Biochemist: What is the starting design, and how does it sit?

Structural biologist: It is an antibody Fv against a Bradyrhizobium head-closure protein.

Target: MAINLDVLLQSPIFDFWAVDCTFVPLKSQPSASSYPGRGILNTYSTDVTALDGSLYSDQRTILDIRESEFAVLPMQNDHVIIPVDCNNVPKGEYQIVDAVSDGGGQTMLTIRKYETVI

Starting Fv: VH: EVQLVESGGGLVQPGGSLRLSCAASGFTLSNYAMSWVRQAPGKGLEWVSVIQDDGNTDYADSVKGRFTISRHNSKNTLYLQMNSLRAEDTAVYYCARTSFKGFVWGQGTTVTVSS VL: DIVMTQSPSFLSASVGDRVTITCRASQGNEHDLAWYQQKPGKAPKLLIYAGKYLQSGVPSRFSGSGSGTEFTLTISSLQPEDFATYYCQQRQGGYRWTFGQGTKLEIK

In silico complex, binder last:
Amino acid sequence: MAINLDVLLQSPIFDFWAVDCTFVPLKSQPSASSYPGRGILNTYSTDVTALDGSLYSDQRTILDIRESEFAVLPMQNDHVIIPVDCNNVPKGEYQIVDAVSDGGGQTMLTIRKYETVI
Amino acid sequence: EVQLVESGGGLVQPGGSLRLSCAASGFTLSNYAMSWVRQAPGKGLEWVSVIQDDGNTDYADSVKGRFTISRHNSKNTLYLQMNSLRAEDTAVYYCARTSFKGFVWGQGTTVTVSS
Amino acid sequence: DIVMTQSPSFLSASVGDRVTITCRASQGNEHDLAWYQQKPGKAPKLLIYAGKYLQSGVPSRFSGSGSGTEFTLTISSLQPEDFATYYCQQRQGGYRWTFGQGTKLEIK
């Protein structure tokens, strides 16, 4: 049985799964301080066909947020600091590379690790 | 691994000029904000300048108009051009990748401004 | 600009002691606050970020707390390697930073 994402955004289920993080509003609020927030972290894989016909596995990290929890929504090029490893997402500093609203009170933030891993 | 190696420090007379370099490896420098931070002998840390990934720059008031931060993307190198040097500019100068979690620091290069 | 003031400027303590270093900001935000350790001749090393989170590889005897304009770094049981100078750092929006003047921690 697939989990309905709308059910996950309901208050008790969201509160259980959401992870605390720090939002750095570099683009959305350029002069503002960083602020606490939270969201549900997931990692997704998709297949990508290259111009030569070969197939690649593309990994994406999504931070799902409830829009009602934000006075100003995070946007592309804001940063997010995730302070603990969670759901196969390593802790660290991330850049928001895309933000897509579902029109129903949820925004999906695609994030990419900002720190270089050595 | 991420490394930042500063060079170009030395002894210079008041009113002189000096250019510091910071060679970056392990990452593409132009994808990050980069800063210079200095520390006078026996004193605390002082942020000096930043260049953002989009190329915008900013400076501490103490150096504005005399120092210029820049980079050369194909050389993966950050620069600090220091003009009209004063005795109070004597310090160890650190190059840093400006991360919002915390800075990643180089080794430092020493600038001494003295007659 | 944000003015960062650390207290004390100098602290003498023994191995095993609990020490607390305070940083006050004229306009503060714990989510933009970091703590650094610096030993002579070395670059600063990050200890605590976003006011309270421990950097990877930093011993758990270090902790950060505080909110608003007053922040603390606590070392619960001093070790010989902890004798160093400590700095708080505040981002003041955008891409500008300031540092506290430092706290030198010496062996008693």

Numbering is sequential along each chain; H: and L: mark heavy and light chains, and target residues are unprefixed. Heavy CDR3 lies across the strands bearing V24, H79, E93 and E115, while light CDR1 and CDR3 meet the P30–P36 stretch. All structures and binding changes here are computed, with no measurement confirming them. Each trial is compared with the reference, the best design so far.

Biochemist: H:F100 rests against V24, L26, H79 and E93, L:H31 against S34–P36, and L:G94 hydrogen-bonds to P30, backbone to backbone. Do H:F100Y, L:H31D and L:G94S tighten or loosen binding?

Structural biologist: Loosen it greatly, by the look of the prediction. No reliable pose emerges. Added polarity may suit these partly greasy surfaces poorly, but no substitution can be singled out.

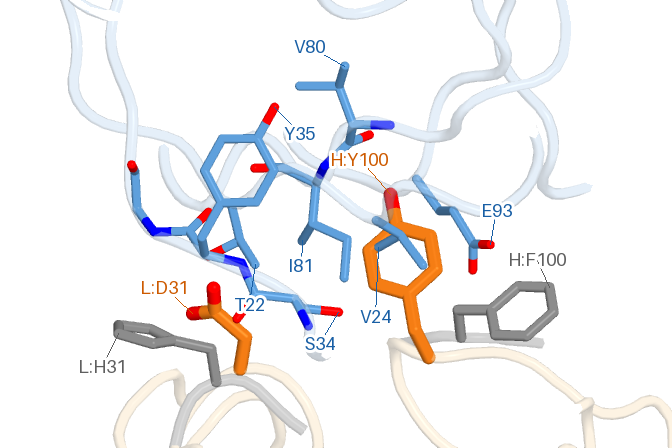
H:F100Y and L:H31D overlaid on the reference pose near V24, Y35 and E93, with old side chains gray, new ones orange and target residues blue. These views use one predicted model apiece and draw its polar contacts as dashes; the description keeps to bonds found in a majority of the models.

Biochemist: H:K101 contacts E93 and salt-bridges E115; H:F27 and H:L29 make no lasting contact. Which way do H:F27Y, H:L29I and H:K101I push binding?

Structural biologist: Upward, in the prediction, so this becomes the reference. H:I101 lies against I81, E93, E115 and V117, while the other two stay off the target. Nonpolar packing plausibly outweighs the lost salt bridge, though the credit is shared.

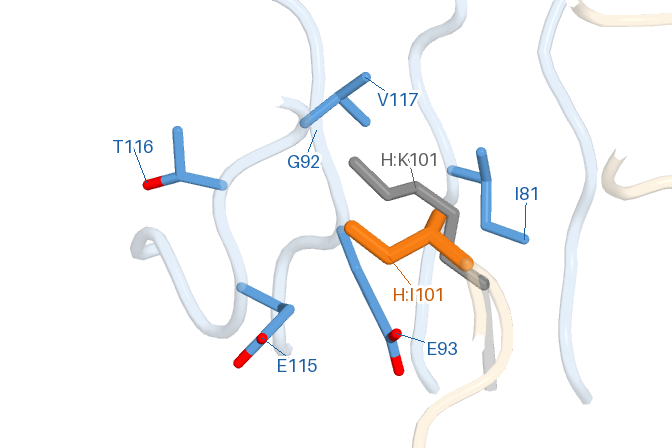
H:K101I among I81, E93, E115 and V117.

Biochemist: H:N31 grazes Y114, H:Y32 packs against it and hydrogen-bonds its backbone, and L:Y49 covers I81 and V117. With H:N31F, H:Y32F and L:Y49L, would binding get stronger?

Structural biologist: No, it is predicted to weaken. H:F31 gains a backbone hydrogen bond to Y114, but H:F32, lacking the hydroxyl, only packs along Y114–T116, and L:L49 loses touch. Either missing tyrosine could be responsible.

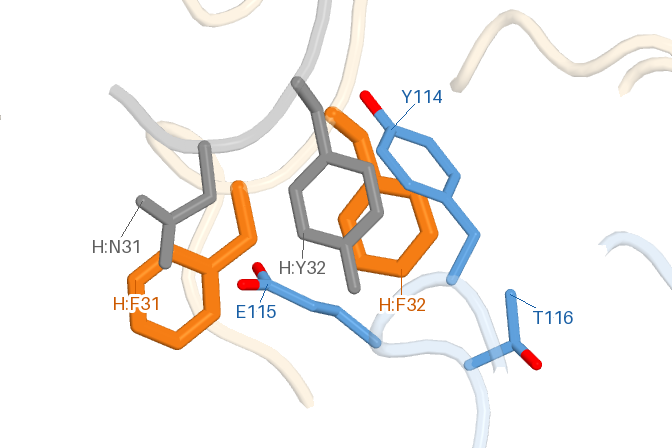
H:Y32F and H:N31F beside Y114, E115 and T116.

Biochemist: H:S99 now leans on E115. What would you expect from H:S99V?

Structural biologist: Probably stronger binding, and it becomes the reference. H:V99 packs against Y114 as well as E115, and backbone hydrogen bonds form from H:N31 to Y114 and H:I101 to E93. The branched side chain seems to fill space and settle the loop.

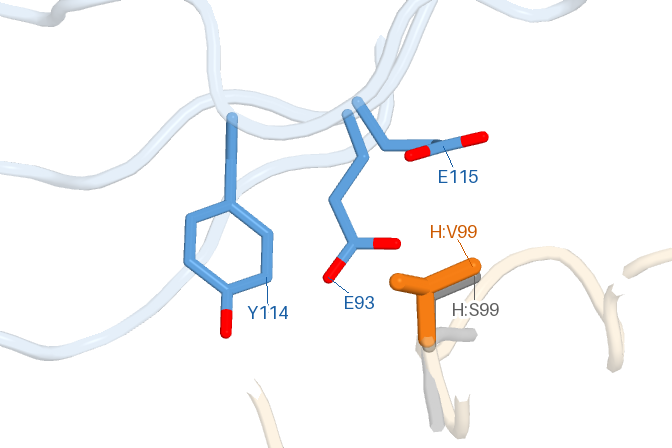
H:S99V near E93, Y114 and E115.

Biochemist: Briefly, how does H:F100W change binding, given that ring's contacts with V24, L26, H79 and E93?

Structural biologist: It erodes predicted binding. Tryptophan keeps V24, L26 and the backbone hydrogen bond to E93, but stops packing against H79 and E93. The larger ring apparently fits less snugly.

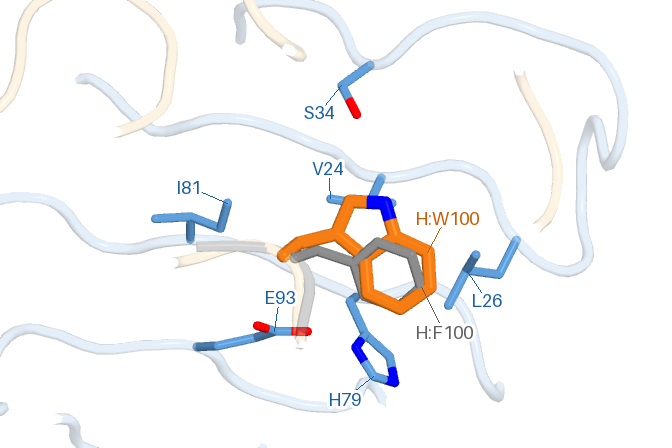
H:F100W among V24, L26, H79 and E93.

Biochemist: L:N29 touches and hydrogen-bonds S33. Does L:N29G tighten or loosen things?

Structural biologist: Seemingly neither, as modelled, so the reference stands. Glycine hardly reaches S33, suggesting that contact is dispensable, although a new hydrogen bond from L:S56 to I118's backbone may compensate.

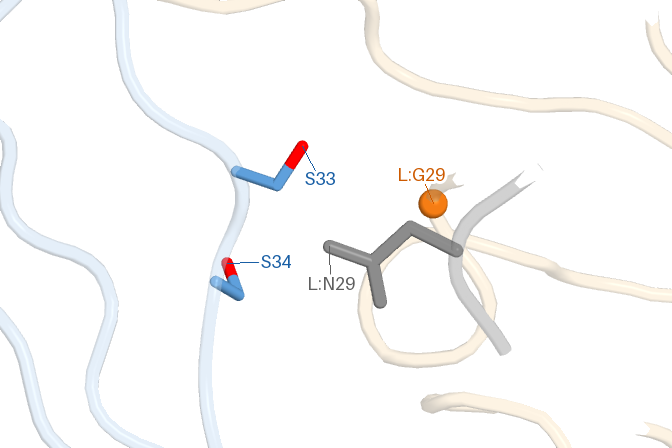
L:N29G beside S33 and S34.

Biochemist: H:Q52 has no stable contact, and H:V99 sits against Y114 and E115. Where do H:Q52L and H:V99S push binding?

Structural biologist: Downward, by prediction. H:L52 stays clear, H:S99 only brushes E93 and E115, and H:I101 loses its backbone hydrogen bond to E93. This mirrors valine's earlier gain, implicating the serine.

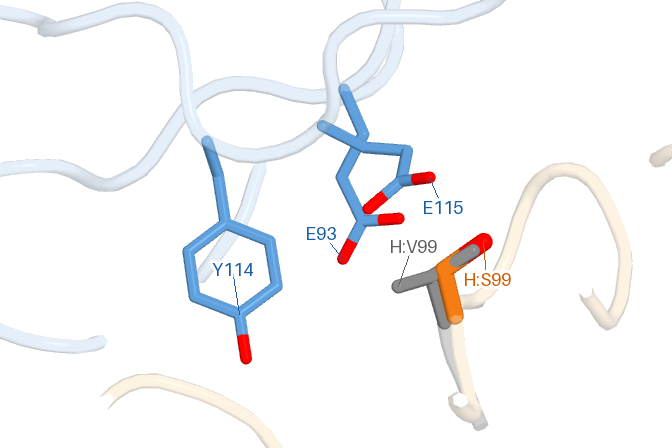
H:V99S near E93, Y114 and E115.

Biochemist: L:Y49 rests on I81, and L:G93 skims S31 and A32. Would H:V99I, beside Y114 and E115, strengthen binding together with L:Y49K and L:G93I?

Structural biologist: No, predicted binding falls steeply, with no dependable pose. Charge beside I81 or bulk replacing glycine could be disruptive, but this trial cannot separate the substitutions.

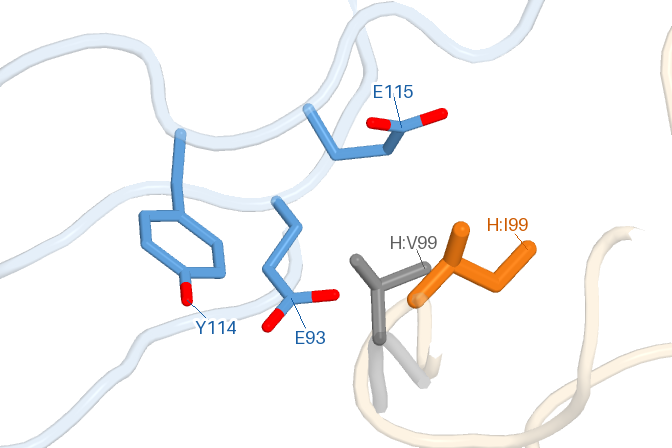
H:V99I overlaid on the reference pose near Y114 and E115.

Biochemist: H:R97 salt-bridges E115, and L:Q55 just reaches V117. What should H:R97K with L:Q55L do?

Structural biologist: Probably strengthen binding, and both join the reference. H:K97 keeps the salt bridge, and L:L55 lightly touches V117 and I118. Leucine may suit those nonpolar neighbours, but such similar contacts hardly explain the gain.

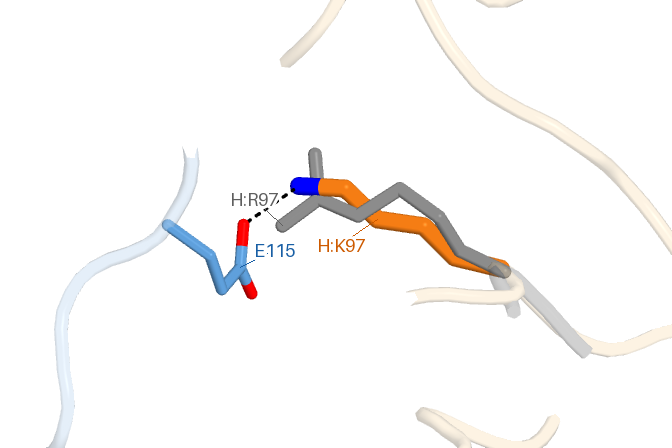
H:R97K beside E115.

Biochemist: H:Y32 hydrogen-bonds Y114's backbone, and H:V99 packs on Y114 and E115. How do H:Y32R and H:V99I change binding?

Structural biologist: They leave predicted binding about as is, so neither is kept. H:R32 trades the hydrogen bond for a salt bridge to E115 and still lies against Y114. H:I99 packs like valine, so it seems tolerable, shifting suspicion for the earlier lost pose toward L:Y49K or L:G93I.

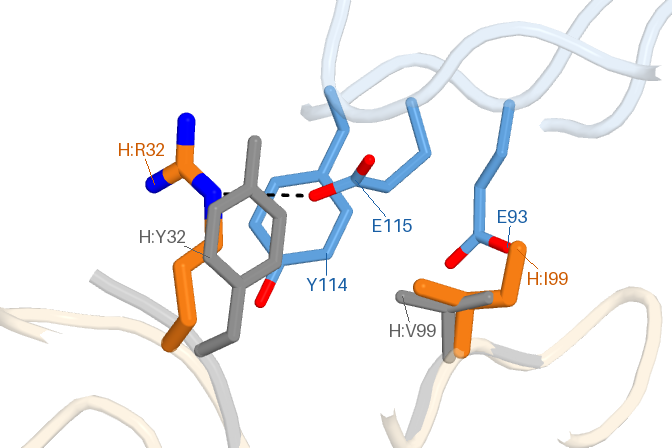
H:V99I and H:Y32R near Y114 and E115.

Biochemist: H:I101 nestles against I81, G92, E93 and V117. Does H:I101K tighten or loosen binding?

Structural biologist: Loosens it, the model suggests. Lysine retains only I81 and the backbone hydrogen bond to E93, without recovering its salt bridge. This isolated reversal argues for hydrophobic packing here, despite the nearby glutamates.

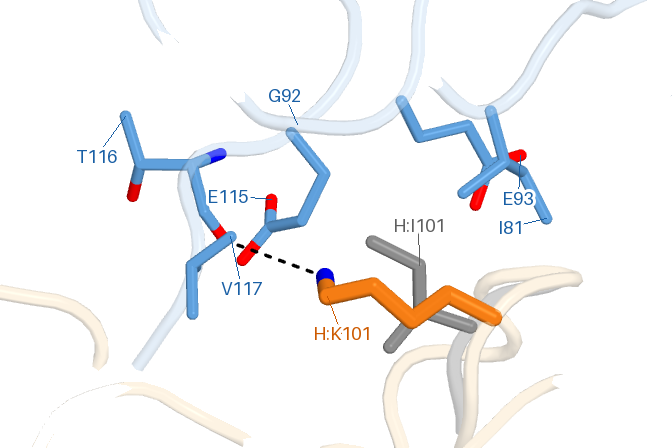
H:I101K among I81, G92, E93 and V117.

Biochemist: H:N31 hydrogen-bonds Y114 through its backbone; L:S56 bonds to K91 and holds I118 by packing and a backbone hydrogen bond. Which way do H:N31G and L:S56I push binding?

Structural biologist: Nowhere; the prediction stays put, as does the reference. The K91 bond goes, but the Y114 and I118 contacts survive, presumably because they rely largely on backbone.

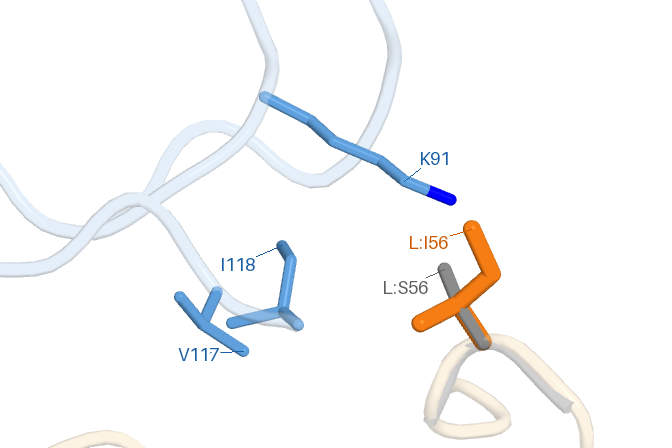
L:S56I beside K91, V117 and I118.

Biochemist: L:H31 lies along S34–P36, and L:Y53 on P83. Would L:H31L and L:Y53H make binding stronger?

Structural biologist: No, computed binding stays about level, and neither is adopted. L:L31 keeps those contacts and adds T22, while L:H53 still covers P83. Both sites seem to accept more than one shape.

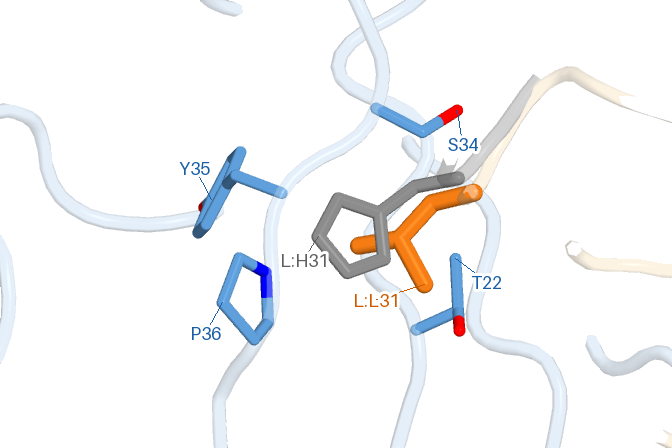
L:H31L against T22, S34, Y35 and P36.

Biochemist: H:Y32 holds Y114, and L:G93 skirts P30–A32. What do you expect from H:Y32R with L:G93R?

Structural biologist: Probably far weaker binding, with no trustworthy pose. H:Y32R was tolerated alongside H:V99I, so L:G93R is the likelier cause. Both replacements of this glycine accompany a lost pose, hinting that the loop needs its smallness or flexibility.

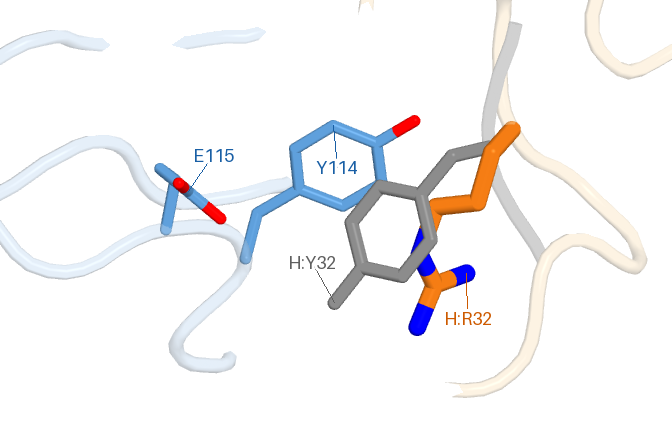
H:Y32R overlaid on the reference pose near Y114 and E115.

Biochemist: L:A50 grazes T22. How does L:A50P change binding when combined with H:Y32N, beside Y114?

Structural biologist: The pair erodes predicted binding severely. H:N32 scarcely reaches Y114, L:P50 meets I81, and H:V99 slips off E115; new contacts, including an H:D54–K27 salt bridge, do not compensate. Asparagine may be too short, or proline may distort light CDR2.

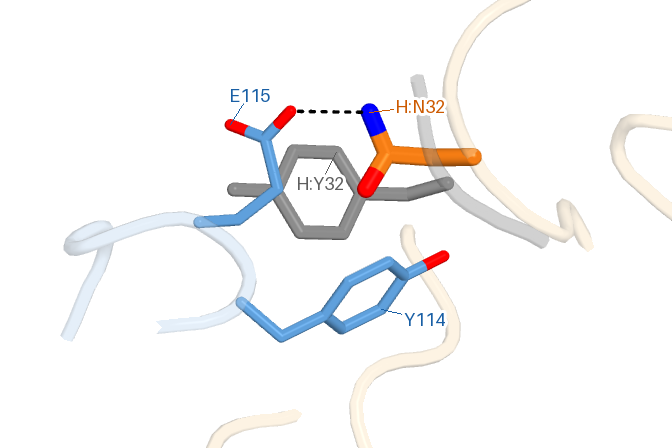
H:Y32N near Y114 and E115.

Biochemist: Which design comes out best?

Structural biologist: The one carrying H:F27Y, H:L29I, H:R97K, H:S99V, H:K101I and L:Q55L, predicted to bind far better than the start.

Final Fv: VH: EVQLVESGGGLVQPGGSLRLSCAASGYTISNYAMSWVRQAPGKGLEWVSVIQDDGNTDYADSVKGRFTISRHNSKNTLYLQMNSLRAEDTAVYYCAKTVFIGFVWGQGTTVTVSS VL: DIVMTQSPSFLSASVGDRVTITCRASQGNEHDLAWYQQKPGKAPKLLIYAGKYLLSGVPSRFSGSGSGTEFTLTISSLQPEDFATYYCQQRQGGYRWTFGQGTKLEIK

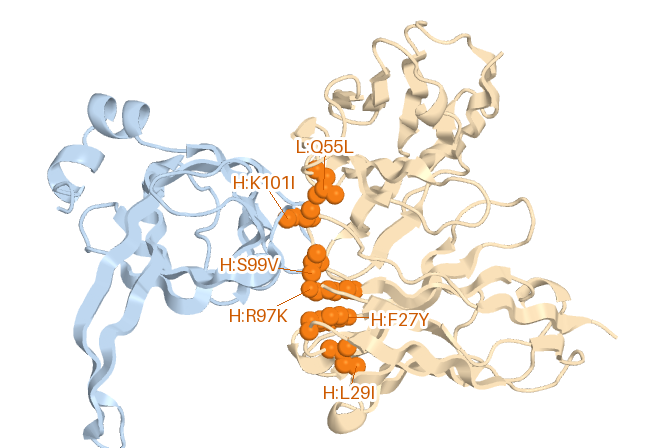
The final complex, target pale blue and binder pale orange, with side chains that differ from the start as orange spheres.

Biochemist: So what does this target want?

Structural biologist: The predictions favor a hydrophobic heavy CDR3: a branched side chain at H:V99 against Y114 and E115, phenylalanine at H:F100 over V24, L26 and H79, and isoleucine at H:I101 against I81 and V117. Around it, they favor a positive charge at H:K97 for E115, a long side chain such as H:Y32 reaching Y114, and L:Y49 covering I81. L:D32 and L:R91 hydrogen-bond S34 but were never varied, while H:N31, L:N29, L:Y53 and L:S56 look more forgiving. The predictions disfavor H:S99, H:W100 and H:K101 and, less certainly because those substitutions came in groups, replacing L:G93 or L:Y49, or pairing H:N32 with L:P50.